Mutating a nanobody against a RelE/ParE family toxin

The target is a type II toxin-antitoxin system RelE/ParE family toxin from the Bacteroidota/Chlorobiota group.

Target sequence: MEYYQEAWDFLMRVDEKTRAKIADNITKASCTLDPKLLKKLTGEVWEFRTLYNSKQYRMLAFWDKRDKEQTLVIATHGFVKKVGKVPQKEIDKTTNIMKEYFNNKK

Starting nanobody, numbered sequentially along the chain: QVQLQESGGGLVQAGGSLRLSCAASGSISSNEVMGWYRQAPGKEREFVAAITSGGRTYYADSVKGRFTISRDNAKNTVYLQMNSLKPEDTAVYYCAVLDRLRLTPLYWGQGTQVTVSS

Computed backbone of the complex, before any changes:
Amino acid sequence: MEYYQEAWDFLMRVDEKTRAKIADNITKASCTLDPKLLKKLTGEVWEFRTLYNSKQYRMLAFWDKRDKEQTLVIATHGFVKKVGKVPQKEIDKTTNIMKEYFNNKK
Amino acid sequence: QVQLQESGGGLVQAGGSLRLSCAASGSISSNEVMGWYRQAPGKEREFVAAITSGGRTYYADSVKGRFTISRDNAKNTVYLQMNSLKPEDTAVYYCAVLDRLRLTPLYWGQGTQVTVSS
Repeated sequence: MEYYQEAWDFLMRVDEKTRAKIADNITKASCTLDPKLLKKLTGEVWEFRTLYNSKQYRMLAFWDKRDKEQTLVIATHGFVKKVGKVPQKEIDKTTNIMKEYFNNKK
Repeated sequence: QVQLQESGGGLVQAGGSLRLSCAASGSISSNEVMGWYRQAPGKEREFVAAITSGGRTYYADSVKGRFTISRDNAKNTVYLQMNSLKPEDTAVYYCAVLDRLRLTPLYWGQGTQVTVSS
């Protein structure tokens, strides 16, 4: 798994217990299909989900499957979700980062 | 187990530069995330910069544009180039290996003193 700077900054801003819970749930999501932990928002954009201390943490991500031996998960940013759906601006942010990521030769 | 040895600390005038090195020993596989923390007197240890084995870098806001982290995977060595140093950068700088998922330090070096005089 790799992080964009904004995703890293989000993880560093939350306390260590919250960060550990988010990381543990990402690990669980890589081993099991559990919609409480990982959910598709659009065809290419996914959200990692953590409920902790009554807050709904989200990390948006996409996948790089171009290497047959290694699938890479790219986290773009994180936030605490308010009531309702994930705002479209967050989905758009990940979509734009993903387009730029795949437009790079490397 | 990983052992970390920092070097390159010292006394420097404000506006000057220093380059820290951190050599990791005993690991065959690349340590996935290595980084630098610092602790000023009377303050908590704070994140400075990190680099993955793939070369992706991360910086604290207070050092962006002034510090550059780099890595030599063949030598298992991480470098911190510190430019435009300020007296506020005075601290003991610690090399660390971070848990790749929790992003918490697993192993620490002994630290190297950096002192920036005004």

All structures and binding outcomes here are computed predictions, untested by experiment.

Problem 1. With the starting nanobody as the template, does the R56Q, T57R, R100S variant show enhanced predicted affinity?

Solution. No, predicted affinity is diminished. In the template, binder Arg56 forms a salt bridge with target Glu2, while binder Thr57 and Arg100 only graze target Gln5 and Tyr3, respectively. The variant cannot be placed reliably, so its contacts are unknown. Neutral glutamine cannot keep the charge pair, a plausible cost, though the three mutations are not separated.

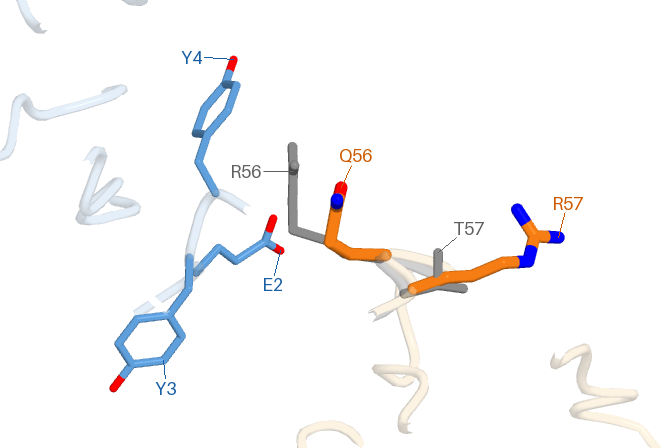
Mutations R56Q and T57R are shown with old side chains in gray, new ones in orange, and target Glu2, Tyr3 and Tyr4 in blue. In every panel, a dashed line is a polar contact in that particular model; the text counts only contacts that most of the models share.

Problem 2. Rate V33A, T57G and L103A together for predicted binding: helps, hurts, or neutral?

Solution. Hurts, by a large predicted margin. Binder Val33 in CDR1 rests against target Trp8, and binder Leu103 in CDR3 covers Trp8, Leu11 and Met12, a hydrophobic patch on a target helix. No dependable pose emerges. Two alanines probably leave that patch underfilled, and glycine may loosen CDR2.

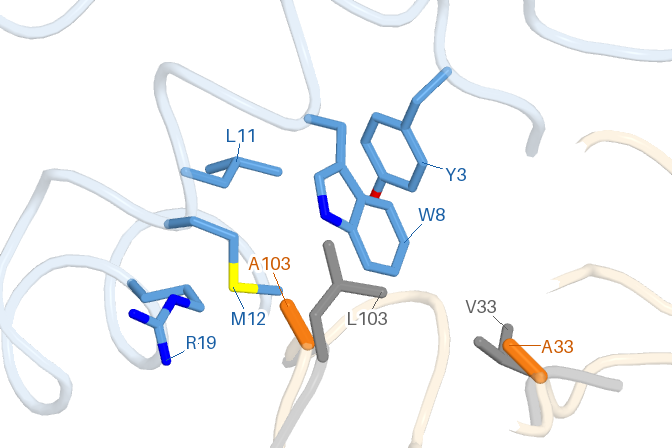
L103A and V33A are overlaid on the template's pose, with target Tyr3, Trp8, Leu11, Met12 and Arg19.

Problem 3. What is the modelled binding outcome of A50I, Y58S and Y59W?

Solution. A predicted reduction. In CDR2, binder Tyr58 hydrogen bonds to the backbone of target Tyr3 and lies against target Tyr3, Gln5 and Trp8. Binder Ala50 also meets Trp8, and binder Tyr59 makes a backbone hydrogen bond to Gln5. The variant's placement is uncertain, but serine seems too short to replace both the ring and the hydrogen bond of Tyr58.

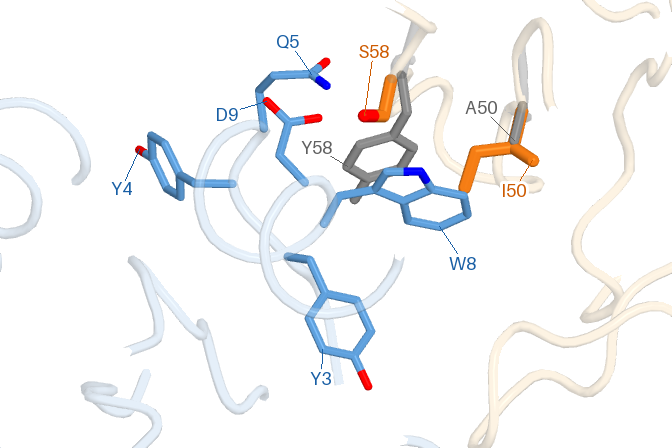
Y58S and A50I are overlaid on the template's pose, with target Tyr3, Tyr4, Gln5, Trp8 and Asp9.

Problem 4. Is the Y58D, Y59W, L101I variant expected to bind more tightly than the template?

Solution. No, expected affinity is greatly diminished. The binder again loses the Tyr58 ring, whereas its Leu101 only brushes target Tyr3, Ala23 and Thr27. With no trustworthy pose, one can only infer that aspartate is costly to bury beside target Trp8 and may be repelled by target Asp9.

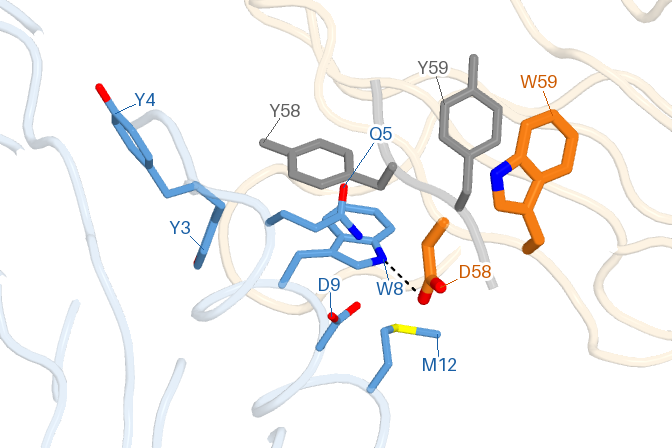
Y58D and Y59W appear with target Tyr3, Tyr4, Gln5, Trp8, Asp9 and Met12.

Problem 5. Does R56K with L103I help, hurt, or leave predicted binding unchanged?

Solution. It hurts predicted binding severely. Both mutations look conservative, yet the complex no longer models convincingly. Lysine keeps the charge that binder Arg56 offers target Glu2 but has less reach. Isoleucine branches nearer the backbone than leucine and may fit the target's hydrophobic patch differently. Either could be responsible.

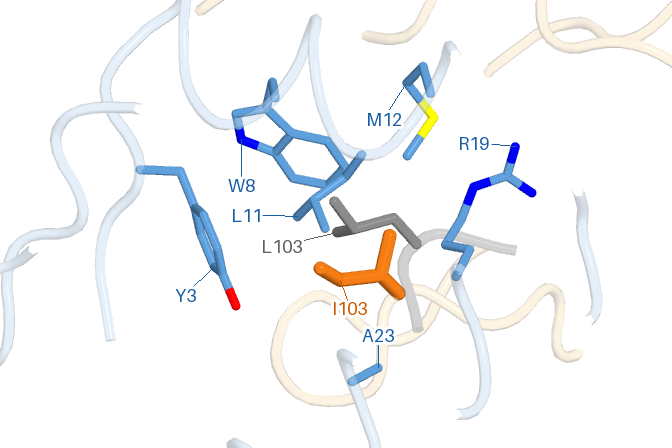
L103I appears with target Tyr3, Trp8, Leu11, Met12, Arg19 and Ala23.

Problem 6. What happens to computed binding with R56Y, T57S and L103Y?

Solution. A large predicted reduction. Tyrosine at binder position 56 cannot form the salt bridge to target Glu2. At position 103, a long ring with a polar tip may crowd the spot where leucine meets target Trp8, Leu11 and Met12. The pose is too uncertain to confirm this.

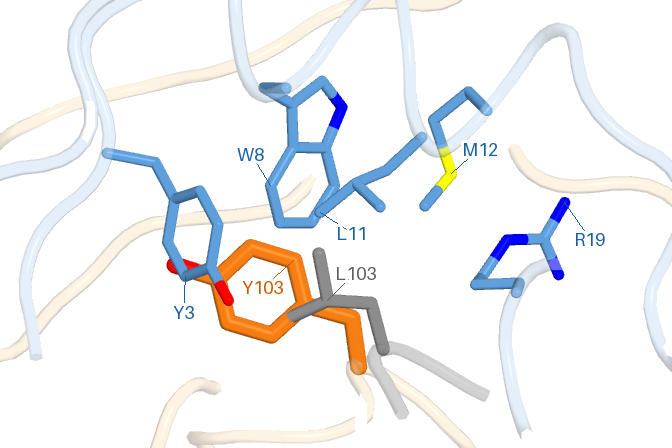
L103Y appears with target Tyr3, Trp8, Leu11, Met12 and Arg19.

Problem 7. Does the V33I, A50L variant show enhanced modelled affinity over the template?

Solution. No, modelled affinity is sharply diminished. Binder Val33 and Ala50 both already touch target Trp8, and with both enlarged the nanobody finds no clear placement. Extra hydrophobic bulk helps only where there is room, and the space around this tryptophan is probably tight.

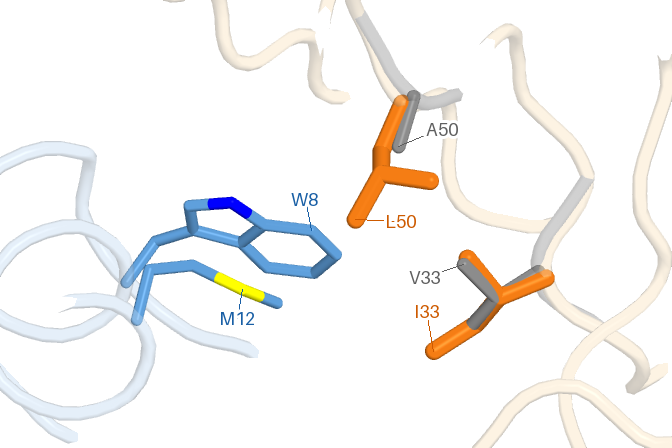
A50L and V33I are overlaid on the template's pose, with target Trp8 and Met12.

Problem 8. Rate the predicted effect of Y59M, L101F and L103I: helps, hurts, or neutral?

Solution. Hurts, and the predicted loss is large. The new contacts cannot be established. Methionine could in principle keep the backbone bond from binder position 59 to target Gln5, while phenylalanine adds bulk near target Tyr3 and Ala23. L103I now features in two heavy losses, which casts suspicion on it without isolating it.

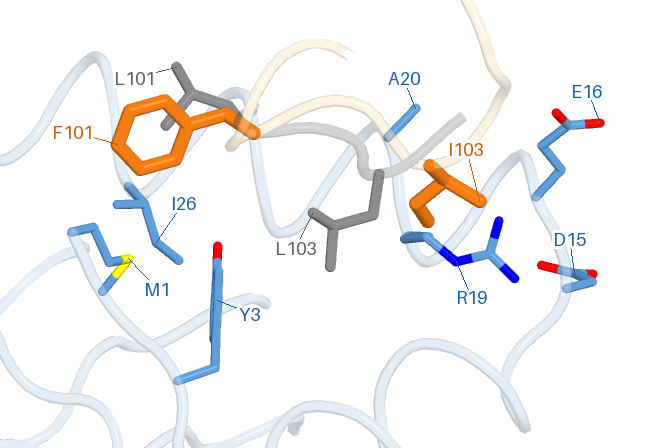
L103I and L101F are overlaid on the template's pose, with target Met1, Tyr3, Asp15, Glu16, Arg19, Ala20 and Ile26.

Problem 9. What is the expected binding outcome of A50I and R56L?

Solution. A reduction in predicted binding. The pair enlarges binder Ala50 against target Trp8 and removes the positive charge facing target Glu2. No reliable structure results, but both crowding and a lost salt bridge would agree with earlier rounds.

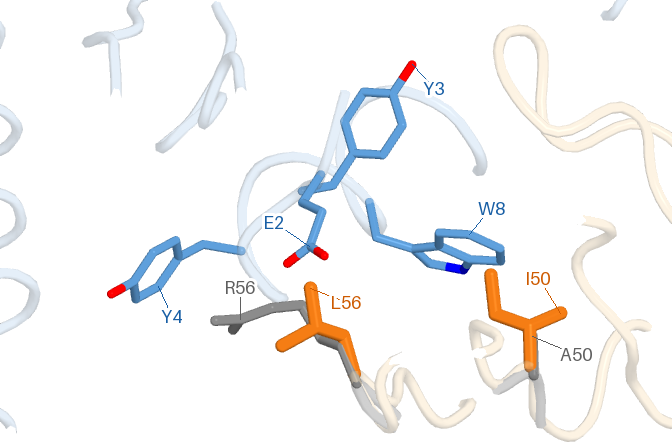
R56L and A50I are overlaid on the template's pose, with target Glu2, Tyr3, Tyr4 and Trp8.

Problem 10. Does the S53W, R100Y variant show enhanced predicted affinity over the template?

Solution. Yes, predicted affinity is enhanced, and this variant becomes the template. Where binder Arg100 only skims target Tyr3, Tyr100 nestles against target Glu2, Tyr3 and Trp8 and hydrogen bonds to the Tyr3 backbone. Neighboring binder Leu101 gains a backbone hydrogen bond to Tyr3 and firmer contact with target Ala23. A ring with a hydroxyl seems well suited to this mix of aromatic side chains and exposed loop backbone. Binder position 53 makes no lasting contact before or after, so R100Y is the likelier contributor, although it is not tested alone.

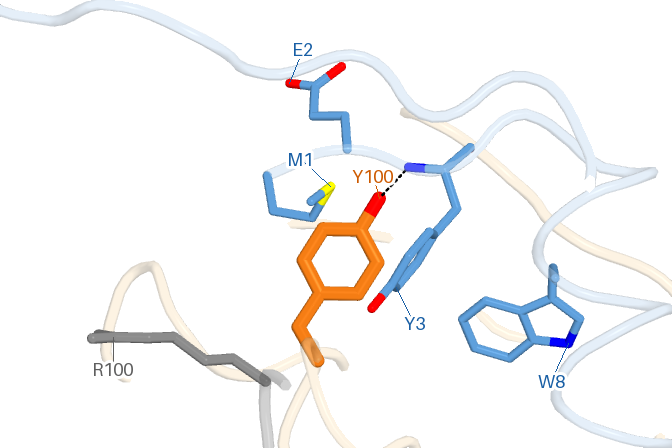
R100Y appears with target Met1, Glu2, Tyr3 and Trp8.

Problem 11. Rate R56N with L103E for modelled binding: helps, hurts, or neutral?

Solution. Hurts, with a steep predicted drop. In this template, binder Leu103 touches target Tyr3 and Arg19 as well as Trp8, Leu11 and Met12. Glutamate might seem a partner for Arg19, but no credible pose supports that. Burying a charge in a mostly hydrophobic site is probably costly, and asparagine also forfeits the salt bridge to target Glu2.

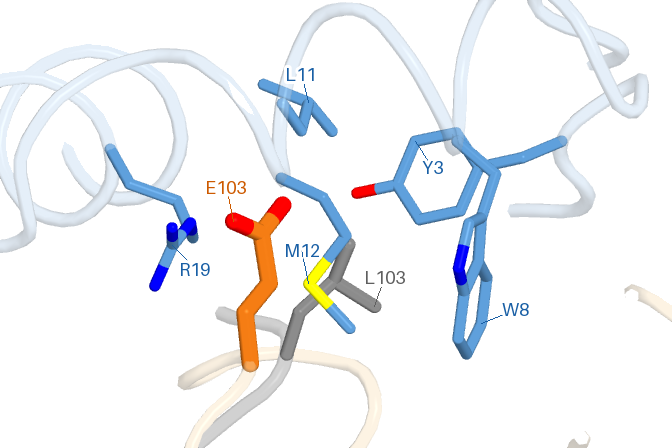
L103E is overlaid on the template's pose, with target Tyr3, Trp8, Leu11, Met12 and Arg19.

Problem 12. What is the computed binding outcome of R56I and L98W?

Solution. A large computed reduction. Isoleucine gives up the charge pair with target Glu2. Binder Leu98 has no consistent target contact, so any harm from tryptophan may be indirect, perhaps through reshaping CDR3. The variant's binding mode remains unresolved.

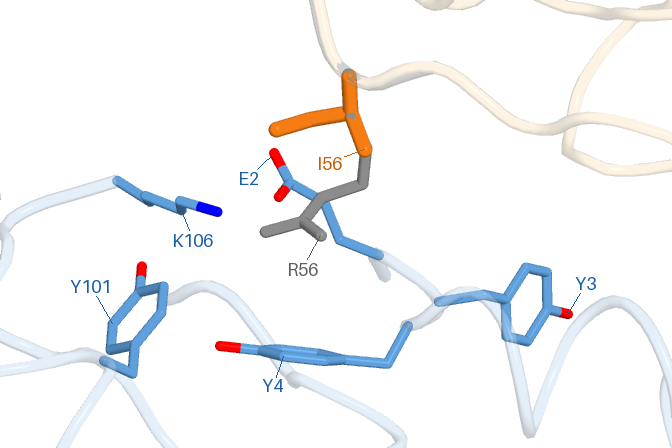
R56I is overlaid on the template's pose, with target Glu2, Tyr3, Tyr4, Tyr101 and Lys106.

Problem 13. Is the Y58K, L103K variant predicted to have higher affinity than the template?

Solution. No, predicted affinity is far lower. Binder Tyr58 and Leu103 both press against target Tyr3 and Trp8, and their replacement leaves no well-defined complex. Flexible, charged lysines are probably poor covers for these aromatic surfaces, and the one at 103 may also repel target Arg19.

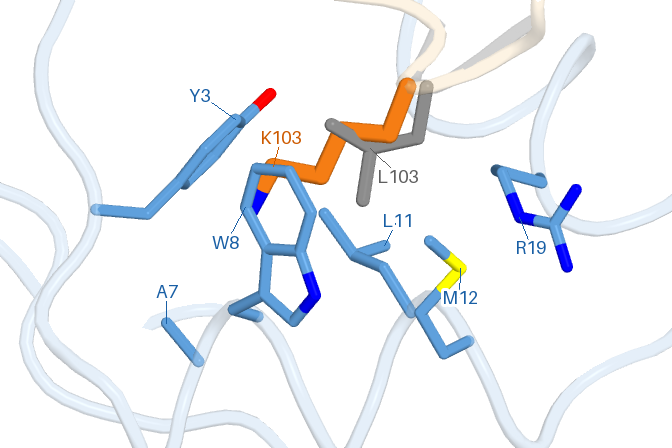
L103K is overlaid on the template's pose, with target Tyr3, Ala7, Trp8, Leu11, Met12 and Arg19.

Problem 14. Does T57A with Y59S help, hurt, or leave expected binding unchanged?

Solution. It hurts expected binding greatly. Binder Ala57 grazes target Gln5 as threonine does, Ser59 keeps the backbone hydrogen bond to Gln5, and binder Lys64 even gains a salt bridge with target Asp9. These contacts do not explain the loss, and they show that an added salt bridge need not mean a better design.

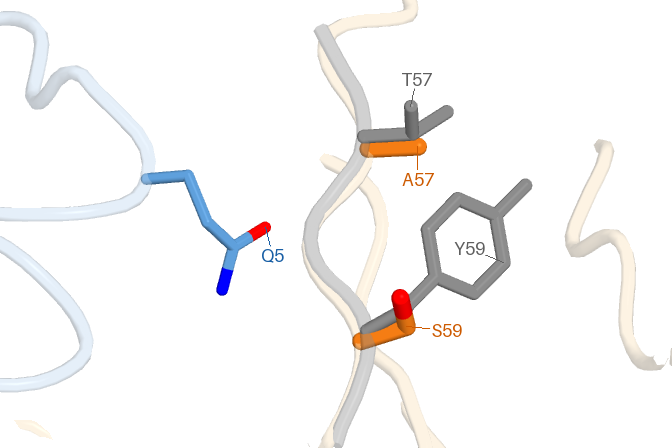
Y59S and T57A appear with target Gln5.

Problem 15. What happens to predicted binding with R56S, Y59F and L101H?

Solution. A large predicted reduction. Serine cannot maintain the salt bridge to target Glu2. Binder Leu101 now leans on target Ala23 and bonds through its backbone to target Tyr3, an arrangement that the more polar histidine may disturb. Y59F removes only a hydroxyl, but the pose is unreliable and no mutation can be cleared.

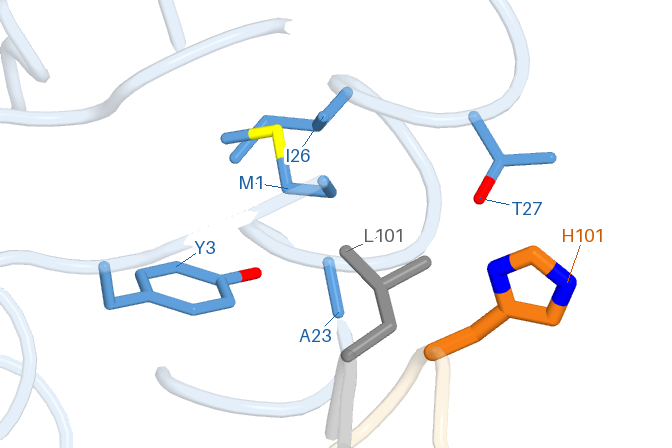
L101H appears with target Met1, Tyr3, Ala23, Ile26 and Thr27.

Problem 16. Does the Y59K, L98V, L103V variant show enhanced computed affinity over the template?

Solution. Yes, computed affinity is enhanced, and all three mutations are kept. Binder Val103 still covers target Trp8, Leu11 and Met12. It gives up leucine's packing against target Tyr3 and Arg19 but gains a backbone hydrogen bond to Arg19. Binder Lys59 retains the backbone bond to target Gln5, and Val98, like leucine before it, has no persistent target contact. Compact valine may let CDR3 sit closer than isoleucine would while filling more space than alanine, though the gain cannot be assigned to one mutation.

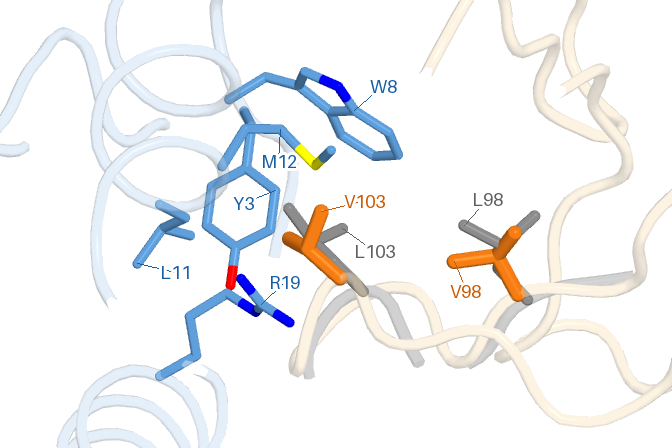
L103V and L98V appear with target Tyr3, Trp8, Leu11, Met12 and Arg19.

The best design carries S53W, Y59K, L98V, R100Y and L103V. Its predicted binding is far better than that of the starting nanobody, with moderate confidence in the modelled interface.

Final sequence: QVQLQESGGGLVQAGGSLRLSCAASGSISSNEVMGWYRQAPGKEREFVAAITWGGRTYKADSVKGRFTISRDNAKNTVYLQMNSLKPEDTAVYYCAVVDYLRVTPLYWGQGTQVTVSS

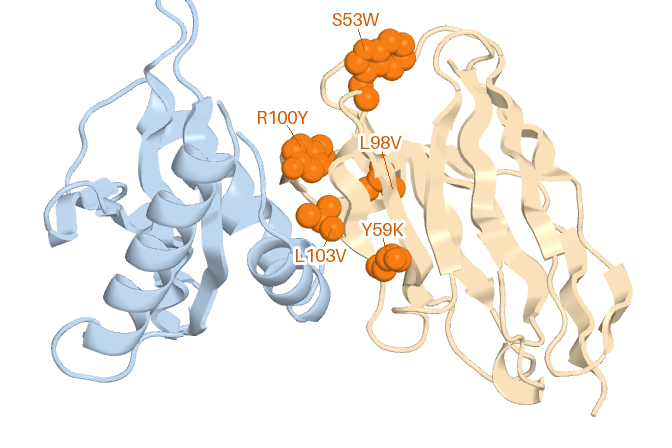
The whole final complex shows the target in pale blue, the binder in pale orange, and side chains that differ from the start as orange spheres.

The predictions favor a binder that surrounds target Trp8 and hydrogen bonds to the backbone of the loop at target Tyr3. Tyrosines at binder positions 58 and 100 do both. Binder Phe47 and a small Ala50 also meet Trp8, while Val103 covers the target's Trp8, Leu11 and Met12 patch. Binder Leu101 adds nonpolar contact with target Met1 and Ala23, and binder Thr104 rests on target Glu16. Two binder arginines supply salt bridges, Arg56 to target Glu2 and Arg102 to target Asp24. Binder position 59 bonds to target Gln5 through its backbone, and its side-chain preference remains unclear.

The predictions disfavor variants that replace binder Arg56 or Tyr58, resize Val33, enlarge Ala50, or put a charged or aromatic residue at 103. Hydrophobicity alone appears insufficient there, since variants with alanine or isoleucine also fare poorly, leaving valine or leucine as the supported choices. Because every round combines mutations, each of these preferences is an inference.